# Side-chain replacements in a nanobody against SirA

The target is SirA, the sporulation inhibitor of replication protein: MRKYYLFVIKKEFSRVYQENADTLYKTLENLYKINPKNYNYGISLYKQLCLPFNVEVLSNYFTHQPLIKKINNKNKFFYRSRKEFTIVKINYSCCIVISSLNLASILKLFDYYSKDIFVCDFENKDYFWLSKQFNKK

The starting nanobody: QVQLVESGGGLVQPGRSLRLSCAASGYTLSSFDMAWYRQAPGKQRELVASILSNGNTNYADSVKGRFTISRDNGKNTVYLQMNSLKPEDTAVYYCNVLIGLYWGQGTQVTVSS

Predicted complex (target, then binder):
Amino acid sequence: MRKYYLFVIKKEFSRVYQENADTLYKTLENLYKINPKNYNYGISLYKQLCLPFNVEVLSNYFTHQPLIKKINNKNKFFYRSRKEFTIVKINYSCCIVISSLNLASILKLFDYYSKDIFVCDFENKDYFWLSKQFNKK
Amino acid sequence: QVQLVESGGGLVQPGRSLRLSCAASGYTLSSFDMAWYRQAPGKQRELVASILSNGNTNYADSVKGRFTISRDNGKNTVYLQMNSLKPEDTAVYYCNVLIGLYWGQGTQVTVSS
Repeated sequence: MRKYYLFVIKKEFSRVYQENADTLYKTLENLYKINPKNYNYGISLYKQLCLPFNVEVLSNYFTHQPLIKKINNKNKFFYRSRKEFTIVKINYSCCIVISSLNLASILKLFDYYSKDIFVCDFENKDYFWLSKQFNKK
Repeated sequence: QVQLVESGGGLVQPGRSLRLSCAASGYTLSSFDMAWYRQAPGKQRELVASILSNGNTNYADSVKGRFTISRDNGKNTVYLQMNSLKPEDTAVYYCNVLIGLYWGQGTQVTVSS
């Protein structure tokens, strides 16, 4: 299972990091690992680098998809097919996608939502720009 | 605590050049992604140029081809060479780490006939 953290990167920084994903990953990894004593500082850095997700818009998109079921009003969604199990948690600051696939089927919805989404797997130190997975169809 | 001090601003005529300097104490600048930002009166601060720790640079479209960011690791200093200055480049210019919260006083650049 892969656990992906999705961030919407502000356009000015998306342009800077488009061809320097390794440097952006390190910045986000440092935010992810921030000492709890420095939590307010971390929030401020996040707000400088990232845009928040529109939780209502994303929840509406997922509610209208086949094979996606909402879990008890928690902005949590479950996707299941013969080949995939995926859990999505939609949060203001980042979305979390836990999937049996390296490229979960619902990531296409996130790509429609924004072309500036950066994906981090902090456990495996893996990362990518979501749009680069879908920019050639 | 880390200090970043901007200098080199001034009043210049359109078409002229200036070189801004950003000196650091308490940091080894080569370890950080560094940037120049500017803020014109009544506007939000905007990213102008960046130089990543790997040496890669990026520029806002409004300054591309006219401005050059560089780093001298021996002097622990970041520079912004500003050529072909226009009135719309008038602003207070700030040096900072690319993602950072602490801002110095900046250096005023005024481009006017």

The site is mostly helical. The binder's CDR3 meets a largely hydrophobic patch: Leu98 touches target Phe13 and Tyr17, Ile99 reaches Phe13, Leu45 and Leu49, and Leu101 and Tyr102 lie against Tyr41. The binder's CDR2 faces target Arg15, Val16 and the loop residue Asn20, while Asp33 in CDR1 hydrogen-bonds to target Tyr17.

All structures and binding effects here come from prediction, not measurement. Numbering is sequential along each chain rather than by an antibody scheme. Each step modifies the template, the best design so far.

## G100Q

G100Q brings a large predicted loss. Binder Gly100 hydrogen-bonds to target Gln48 through its backbone, and the glutamine variant has no reliable placement. There may be little room for a side chain here, or the loop may need glycine's flexibility.

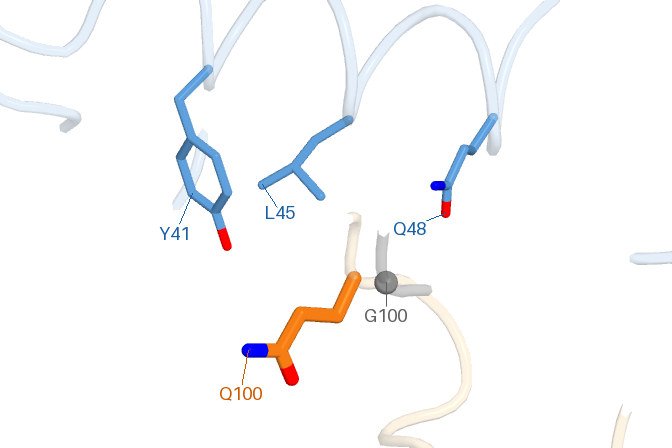
G100Q beside target Tyr41, Leu45 and Gln48, with the old side chain gray, the new one orange and target residues blue. Dashes in these pictures mark polar contacts in a single prediction; only those that persist from model to model count as bonds in the text.

## D33W+N58M+G100L

Together, D33W+N58M+G100L give a large predicted loss. The binder gives up the side chains that hydrogen-bond to target Tyr17 and Arg15, and again loses its glycine. With the pose uncertain, any of the three could be responsible.

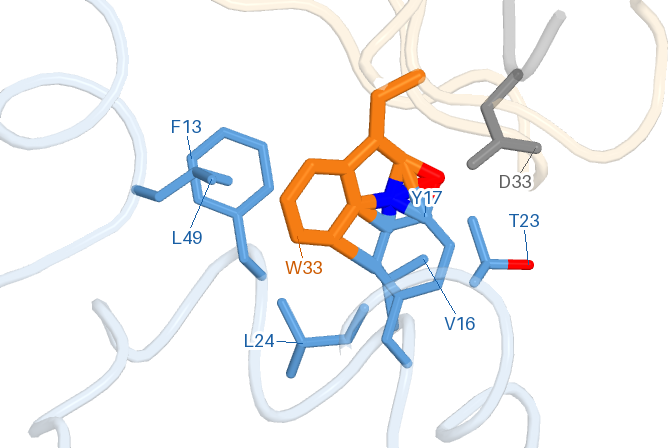
D33W among target Phe13, Val16, Tyr17 and Thr23.

## S50Y

S50Y leaves predicted binding about level, and the template stays. Binder Ser50 only grazes target Val16, whereas tyrosine rests against it, and binder Asn54 adds a hydrogen bond to target Asp22. However, binder Asn58 loses target Arg15 and Val16, so the changes may cancel.

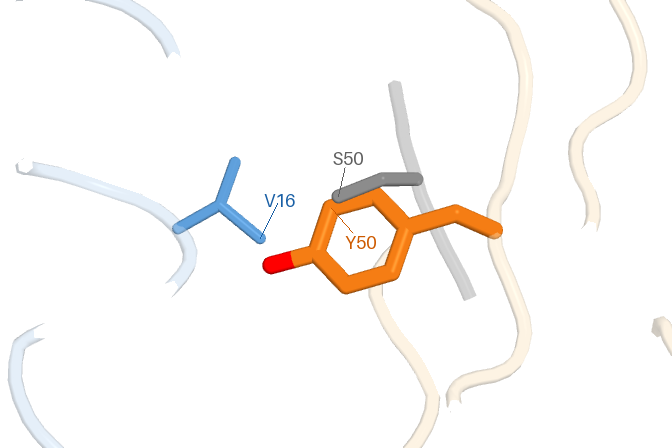
S50Y next to target Val16.

## I99K

A large predicted loss follows I99K. Binder Ile99 sits against target Phe13, Leu45 and Leu49, a poor environment for a charged amine. That mismatch is a likely cause, though the lysine variant cannot be placed with confidence.

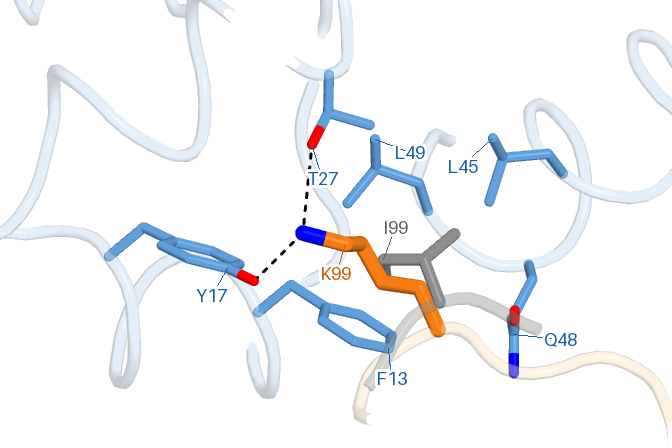
I99K facing target Phe13, Leu45 and Leu49.

## D33E+L52S+Y59D

For D33E+L52S+Y59D, the predicted loss is large. Glutamate lengthens the binder's link to target Tyr17, serine removes the leucine that touches target Asn20, and aspartate replaces a tyrosine at the fringe of target Arg15. No dependable pose emerges to separate these effects.

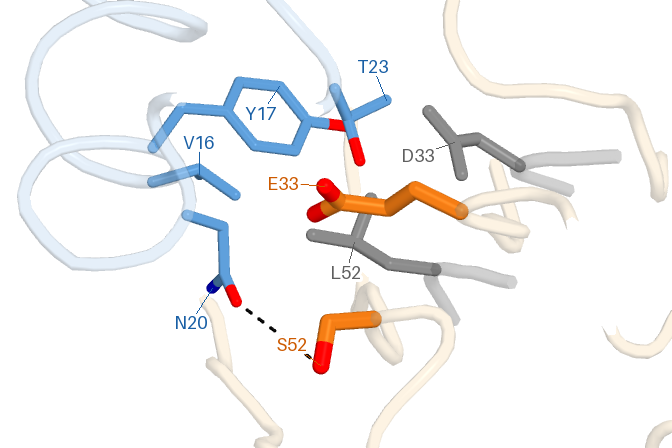
D33E and L52S near target Val16, Tyr17, Asn20 and Thr23.

## D33N+S50D+Y59R

D33N+S50D+Y59R also produces a large predicted loss. It neutralizes the binder's partner for target Tyr17, puts a carboxylate beside hydrophobic target Val16 and brings a positive charge near target Arg15. Each is plausibly unfavorable, but the binding geometry is unresolved.

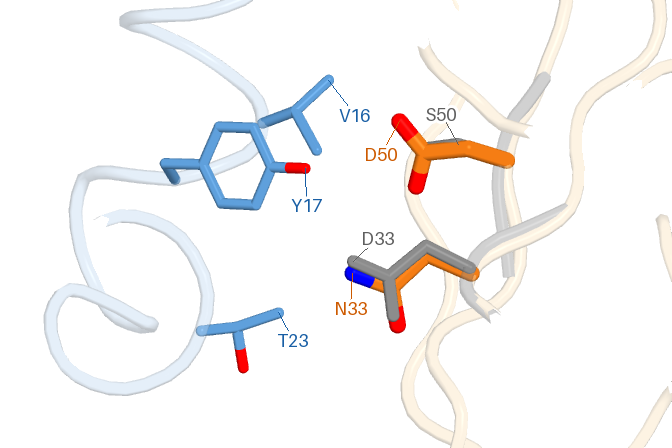
D33N and S50D, laid onto the earlier design's pose, with target Val16, Tyr17 and Thr23.

## I99L

I99L results in a clear predicted loss, and the pose becomes doubtful. Leucine matches isoleucine in size and hydrophobicity but branches one carbon farther out. The patch formed by target Phe13, Leu45 and Leu49 therefore seems sensitive to shape.

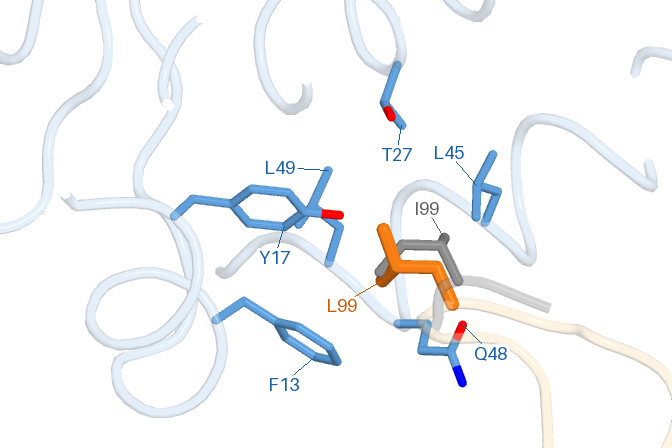
I99L with target Phe13, Leu45 and Leu49.

## I99F

With I99F, the prediction is again a clear loss. A flat, larger ring replaces the branched chain facing target Phe13, Leu45 and Leu49, and the model finds no convincing fit. Like leucine, phenylalanine lacks a branch at the beta carbon, which may matter here.

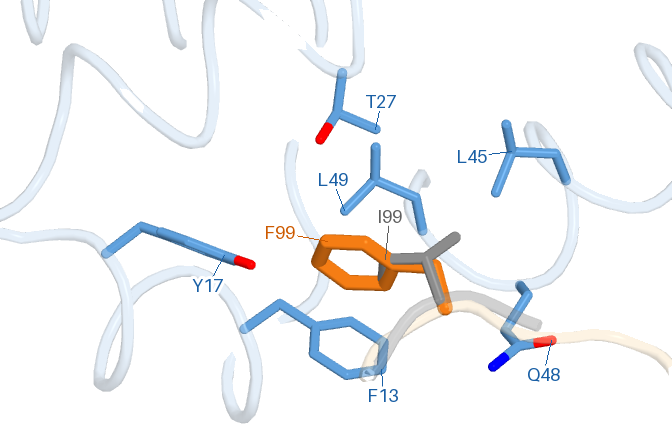
I99F near target Phe13, Leu45 and Leu49.

## S50T

S50T makes no appreciable predicted difference and is not kept. Threonine's extra methyl makes fuller contact with target Val16, while the binder's framework Leu47 loses target Phe13. As with tyrosine, reaching Val16 is not enough for a gain.

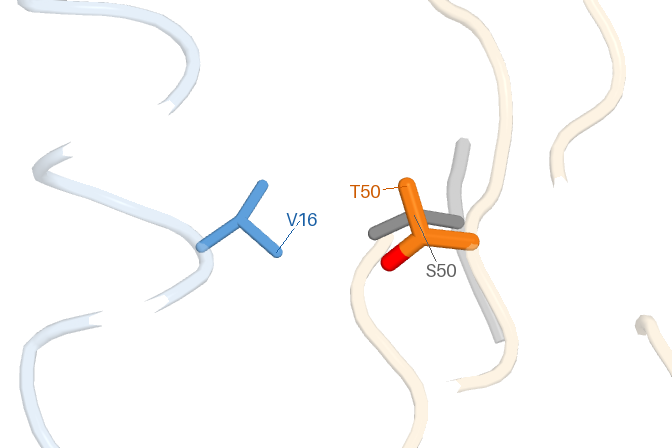
S50T beside target Val16.

## L98A+G100S+Y102M

The CDR3 combination L98A+G100S+Y102M incurs a large predicted loss. Alanine removes most of the side chain touching target Phe13 and Tyr17, serine replaces the glycine at target Gln48, and methionine removes the ring against target Tyr41. Thinner packing could contribute, but the modelled complex is too uncertain to tell.

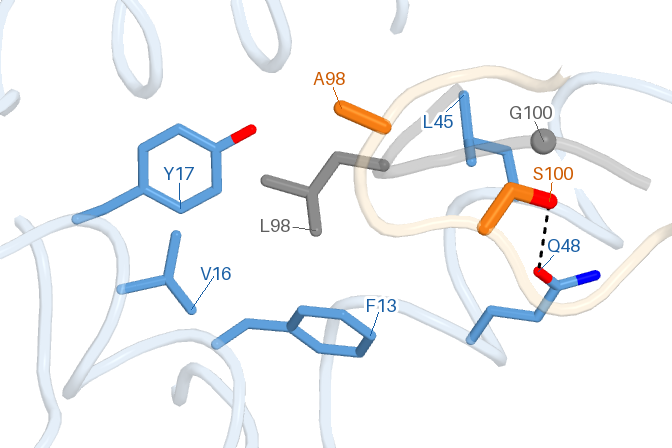
L98A and G100S with target Phe13, Tyr17, Leu45 and Gln48.

## D33N

On its own, D33N causes a large predicted loss, with no trustworthy pose. Asparagine has nearly the shape of aspartate but is neutral and a weaker acceptor, so the hydrogen bond to target Tyr17 probably depends on the carboxylate. This replacement could by itself account for the result of D33N+S50D+Y59R.

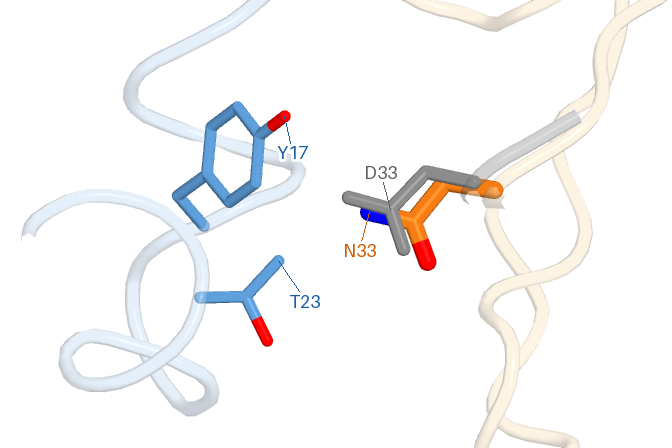
D33N opposite target Tyr17 and Thr23.

## D33N+S50P+L98V

D33N+S50P+L98V shows a large predicted loss too. Proline constrains the binder's backbone near target Val16, and valine shortens the reach toward target Phe13 and Tyr17. Since D33N is already costly and the placement is uncertain, we learn little about either.

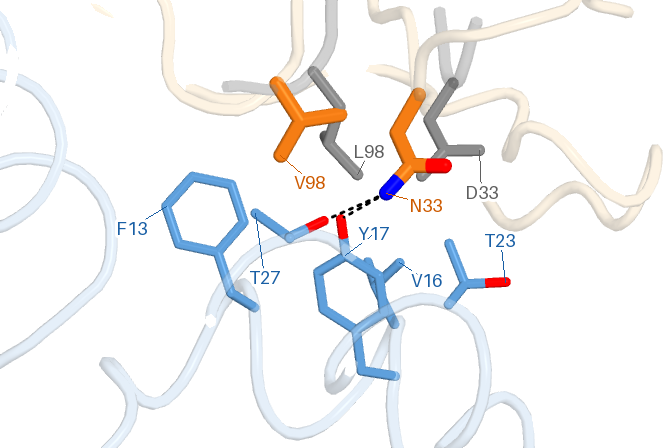
L98V and D33N near target Phe13, Val16, Tyr17 and Thr23.

## L52M+I99P+G100L

The outcome of L52M+I99P+G100L is a large predicted loss. Methionine changes the contact with target Asn20, while proline and leucine replace neighboring binder residues that engage target Phe13, Leu45, Leu49 and Gln48. CDR3 may be distorted, although no credible pose is available to show it.

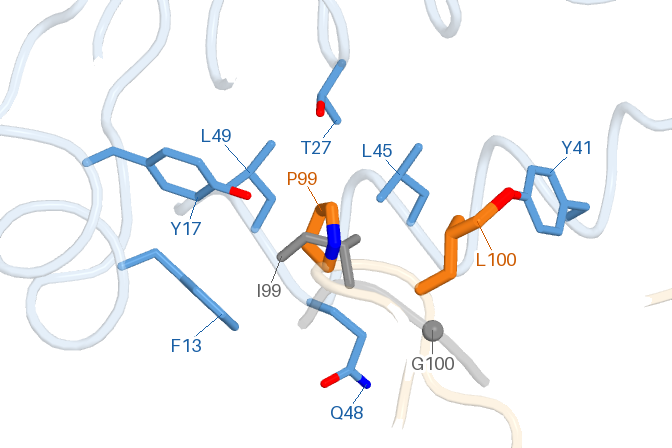
I99P and G100L against target Phe13, Leu45, Gln48 and Leu49.

## D33Y+L98G+G100F

D33Y+L98G+G100F leads to a large predicted loss and an ill-defined complex. The binder loses both the carboxylate and the leucine that meet target Tyr17, and acquires a bulky ring near target Gln48. Their separate costs are unknown.

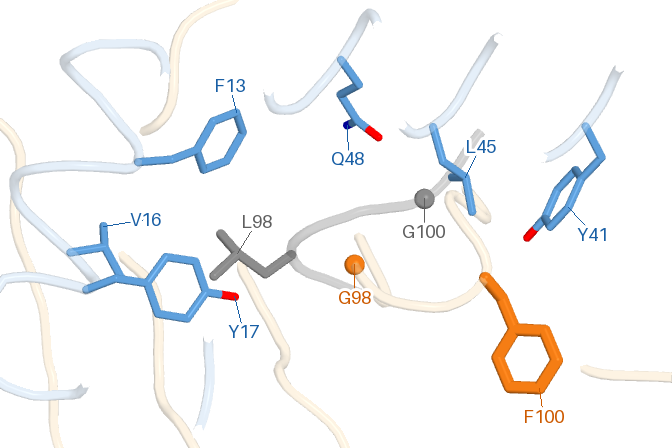
G100F and L98G, laid onto the earlier design's pose, with target Phe13, Tyr17, Leu45 and Gln48.

## N58Y

N58Y gives a clear predicted gain and becomes the template. Binder Asn58 hydrogen-bonds to target Arg15 and touches Val16; tyrosine gives up that bond and lies against both residues. A broad ring probably covers these side chains better than a small amide, and an exposed hydrogen bond may be worth little in competition with water. Elsewhere, binder Asn54 gains contact with target Thr23, and binder Leu47 loses target Phe13.

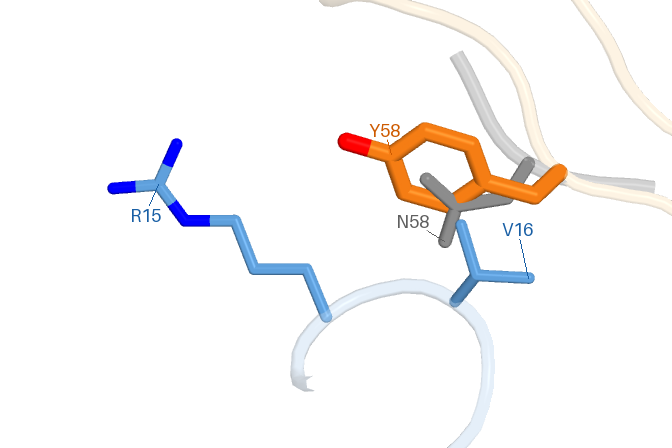
N58Y alongside target Arg15 and Val16.

## L52Y+L98M+I99V

Against the new template, L52Y+L98M+I99V yields a clear predicted loss. Binder Tyr52 keeps leucine's contacts with target Tyr17 and Asn20 and hydrogen-bonds to the backbone of target Val16. Binder Met98 retains target Phe13 and Tyr17, and binder Val99 touches target Phe13, Leu45, Gln48 and Leu49. Binder Tyr58 loses its packing against target Arg15, but overall the contacts do not explain the loss.

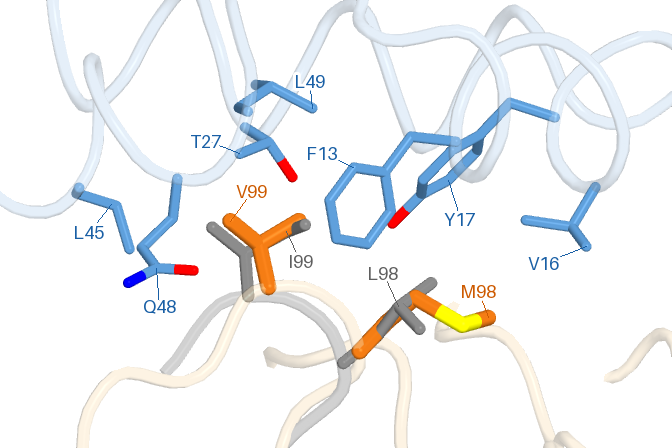
I99V and L98M among target Phe13, Tyr17, Leu45 and Leu49.

## L52Y

L52Y alone carries a large predicted loss. The hydrogen bond to the target's Val16 backbone forms again, as do bonds from binder Asp33 to target Thr23 and from binder Asn54 to target Asp22. Binder Tyr58 trades packing against target Arg15 for a hydrogen bond. Meanwhile, binder Leu98 loses target Phe13 and binder Leu101 loses target Leu45. In this setting, the larger ring may improve polar contacts at the expense of CDR3's hydrophobic fit.

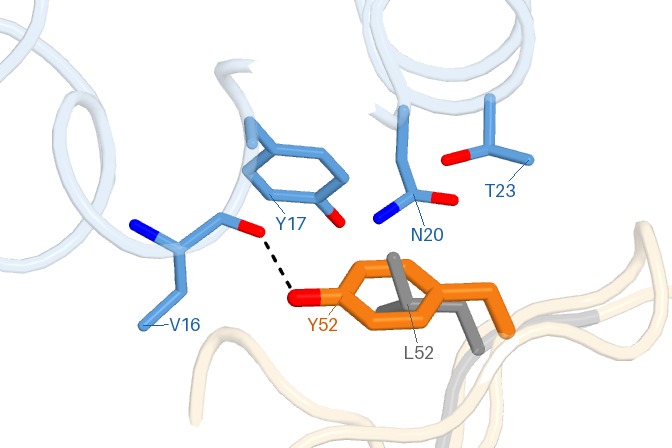
L52Y with target Val16, Tyr17, Asn20 and Thr23.

## S50I+L52Y+I99V

S50I+L52Y+I99V delivers a large predicted gain and becomes the template. Binder Ile50 sets a hydrophobic side chain against target Val16, whose backbone again bonds to binder Tyr52. Binder Val99 keeps isoleucine's contacts with target Phe13 and Leu49 and adds Thr27. The bonds to target Thr23 and Asp22 recur and binder Tyr58 loses target Arg15, but this time binder Leu98 and Leu101 hold on to target Phe13 and Leu45.

Since Tyr52 alone is unfavorable, the benefit must involve Ile50, Val99 or both. The smaller valine, still beta-branched, may let CDR3 settle while isoleucine fills the space beside target Val16. Neither is tested alone, so the credit belongs to the combination.

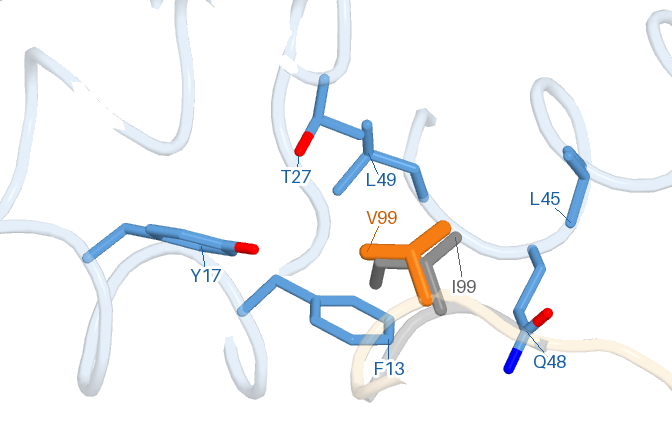
I99V among target Phe13, Thr27, Leu45 and Leu49.

## The resulting design

The best design is S50I+L52Y+N58Y+I99V, with a large predicted gain over the start and a confidently modelled interface: QVQLVESGGGLVQPGRSLRLSCAASGYTLSSFDMAWYRQAPGKQRELVAIIYSNGNTYYADSVKGRFTISRDNGKNTVYLQMNSLKPEDTAVYYCNVLVGLYWGQGTQVTVSS

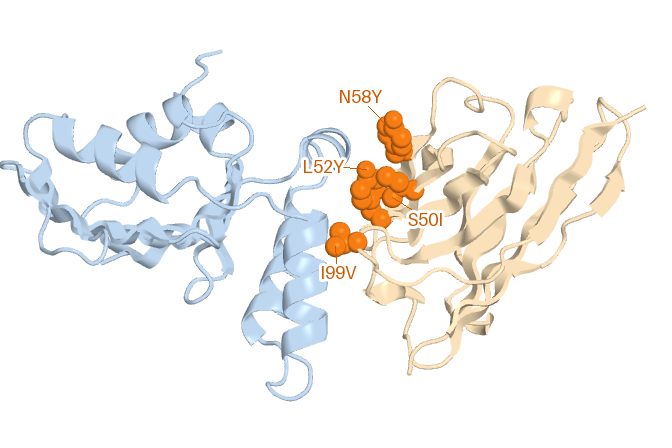
The whole final complex, with the target pale blue, the binder pale orange and side chains that differ from the start as orange spheres.

## What SirA wants from a binder

The predictions favor a close hydrophobic fit from CDR3. Binder Leu98 covers target Phe13 and Tyr17, a beta-branched residue at binder position 99 meets target Phe13 and Leu49, and binder Leu101 and Tyr102 lie against target Tyr41. Lysine, leucine and phenylalanine at 99 are all disfavored. Binder Gly100, with its backbone bond to target Gln48, is best left alone: every variant replacing it shows a predicted loss, though only glutamine is tried singly.

On the polar side, the predictions favor keeping binder Asp33 for target Tyr17 and Thr23, where even asparagine is costly. Binder Asn54 and Asn56 hydrogen-bond to target Asn20, but alternatives are untested.

Around target Val16, they favor tyrosine at binder position 58, and Ile50 and Tyr52 as a set with Val99. Avoid adding Tyr52 alone, or judging a replacement by its new hydrogen bonds while hydrophobic contacts slip elsewhere.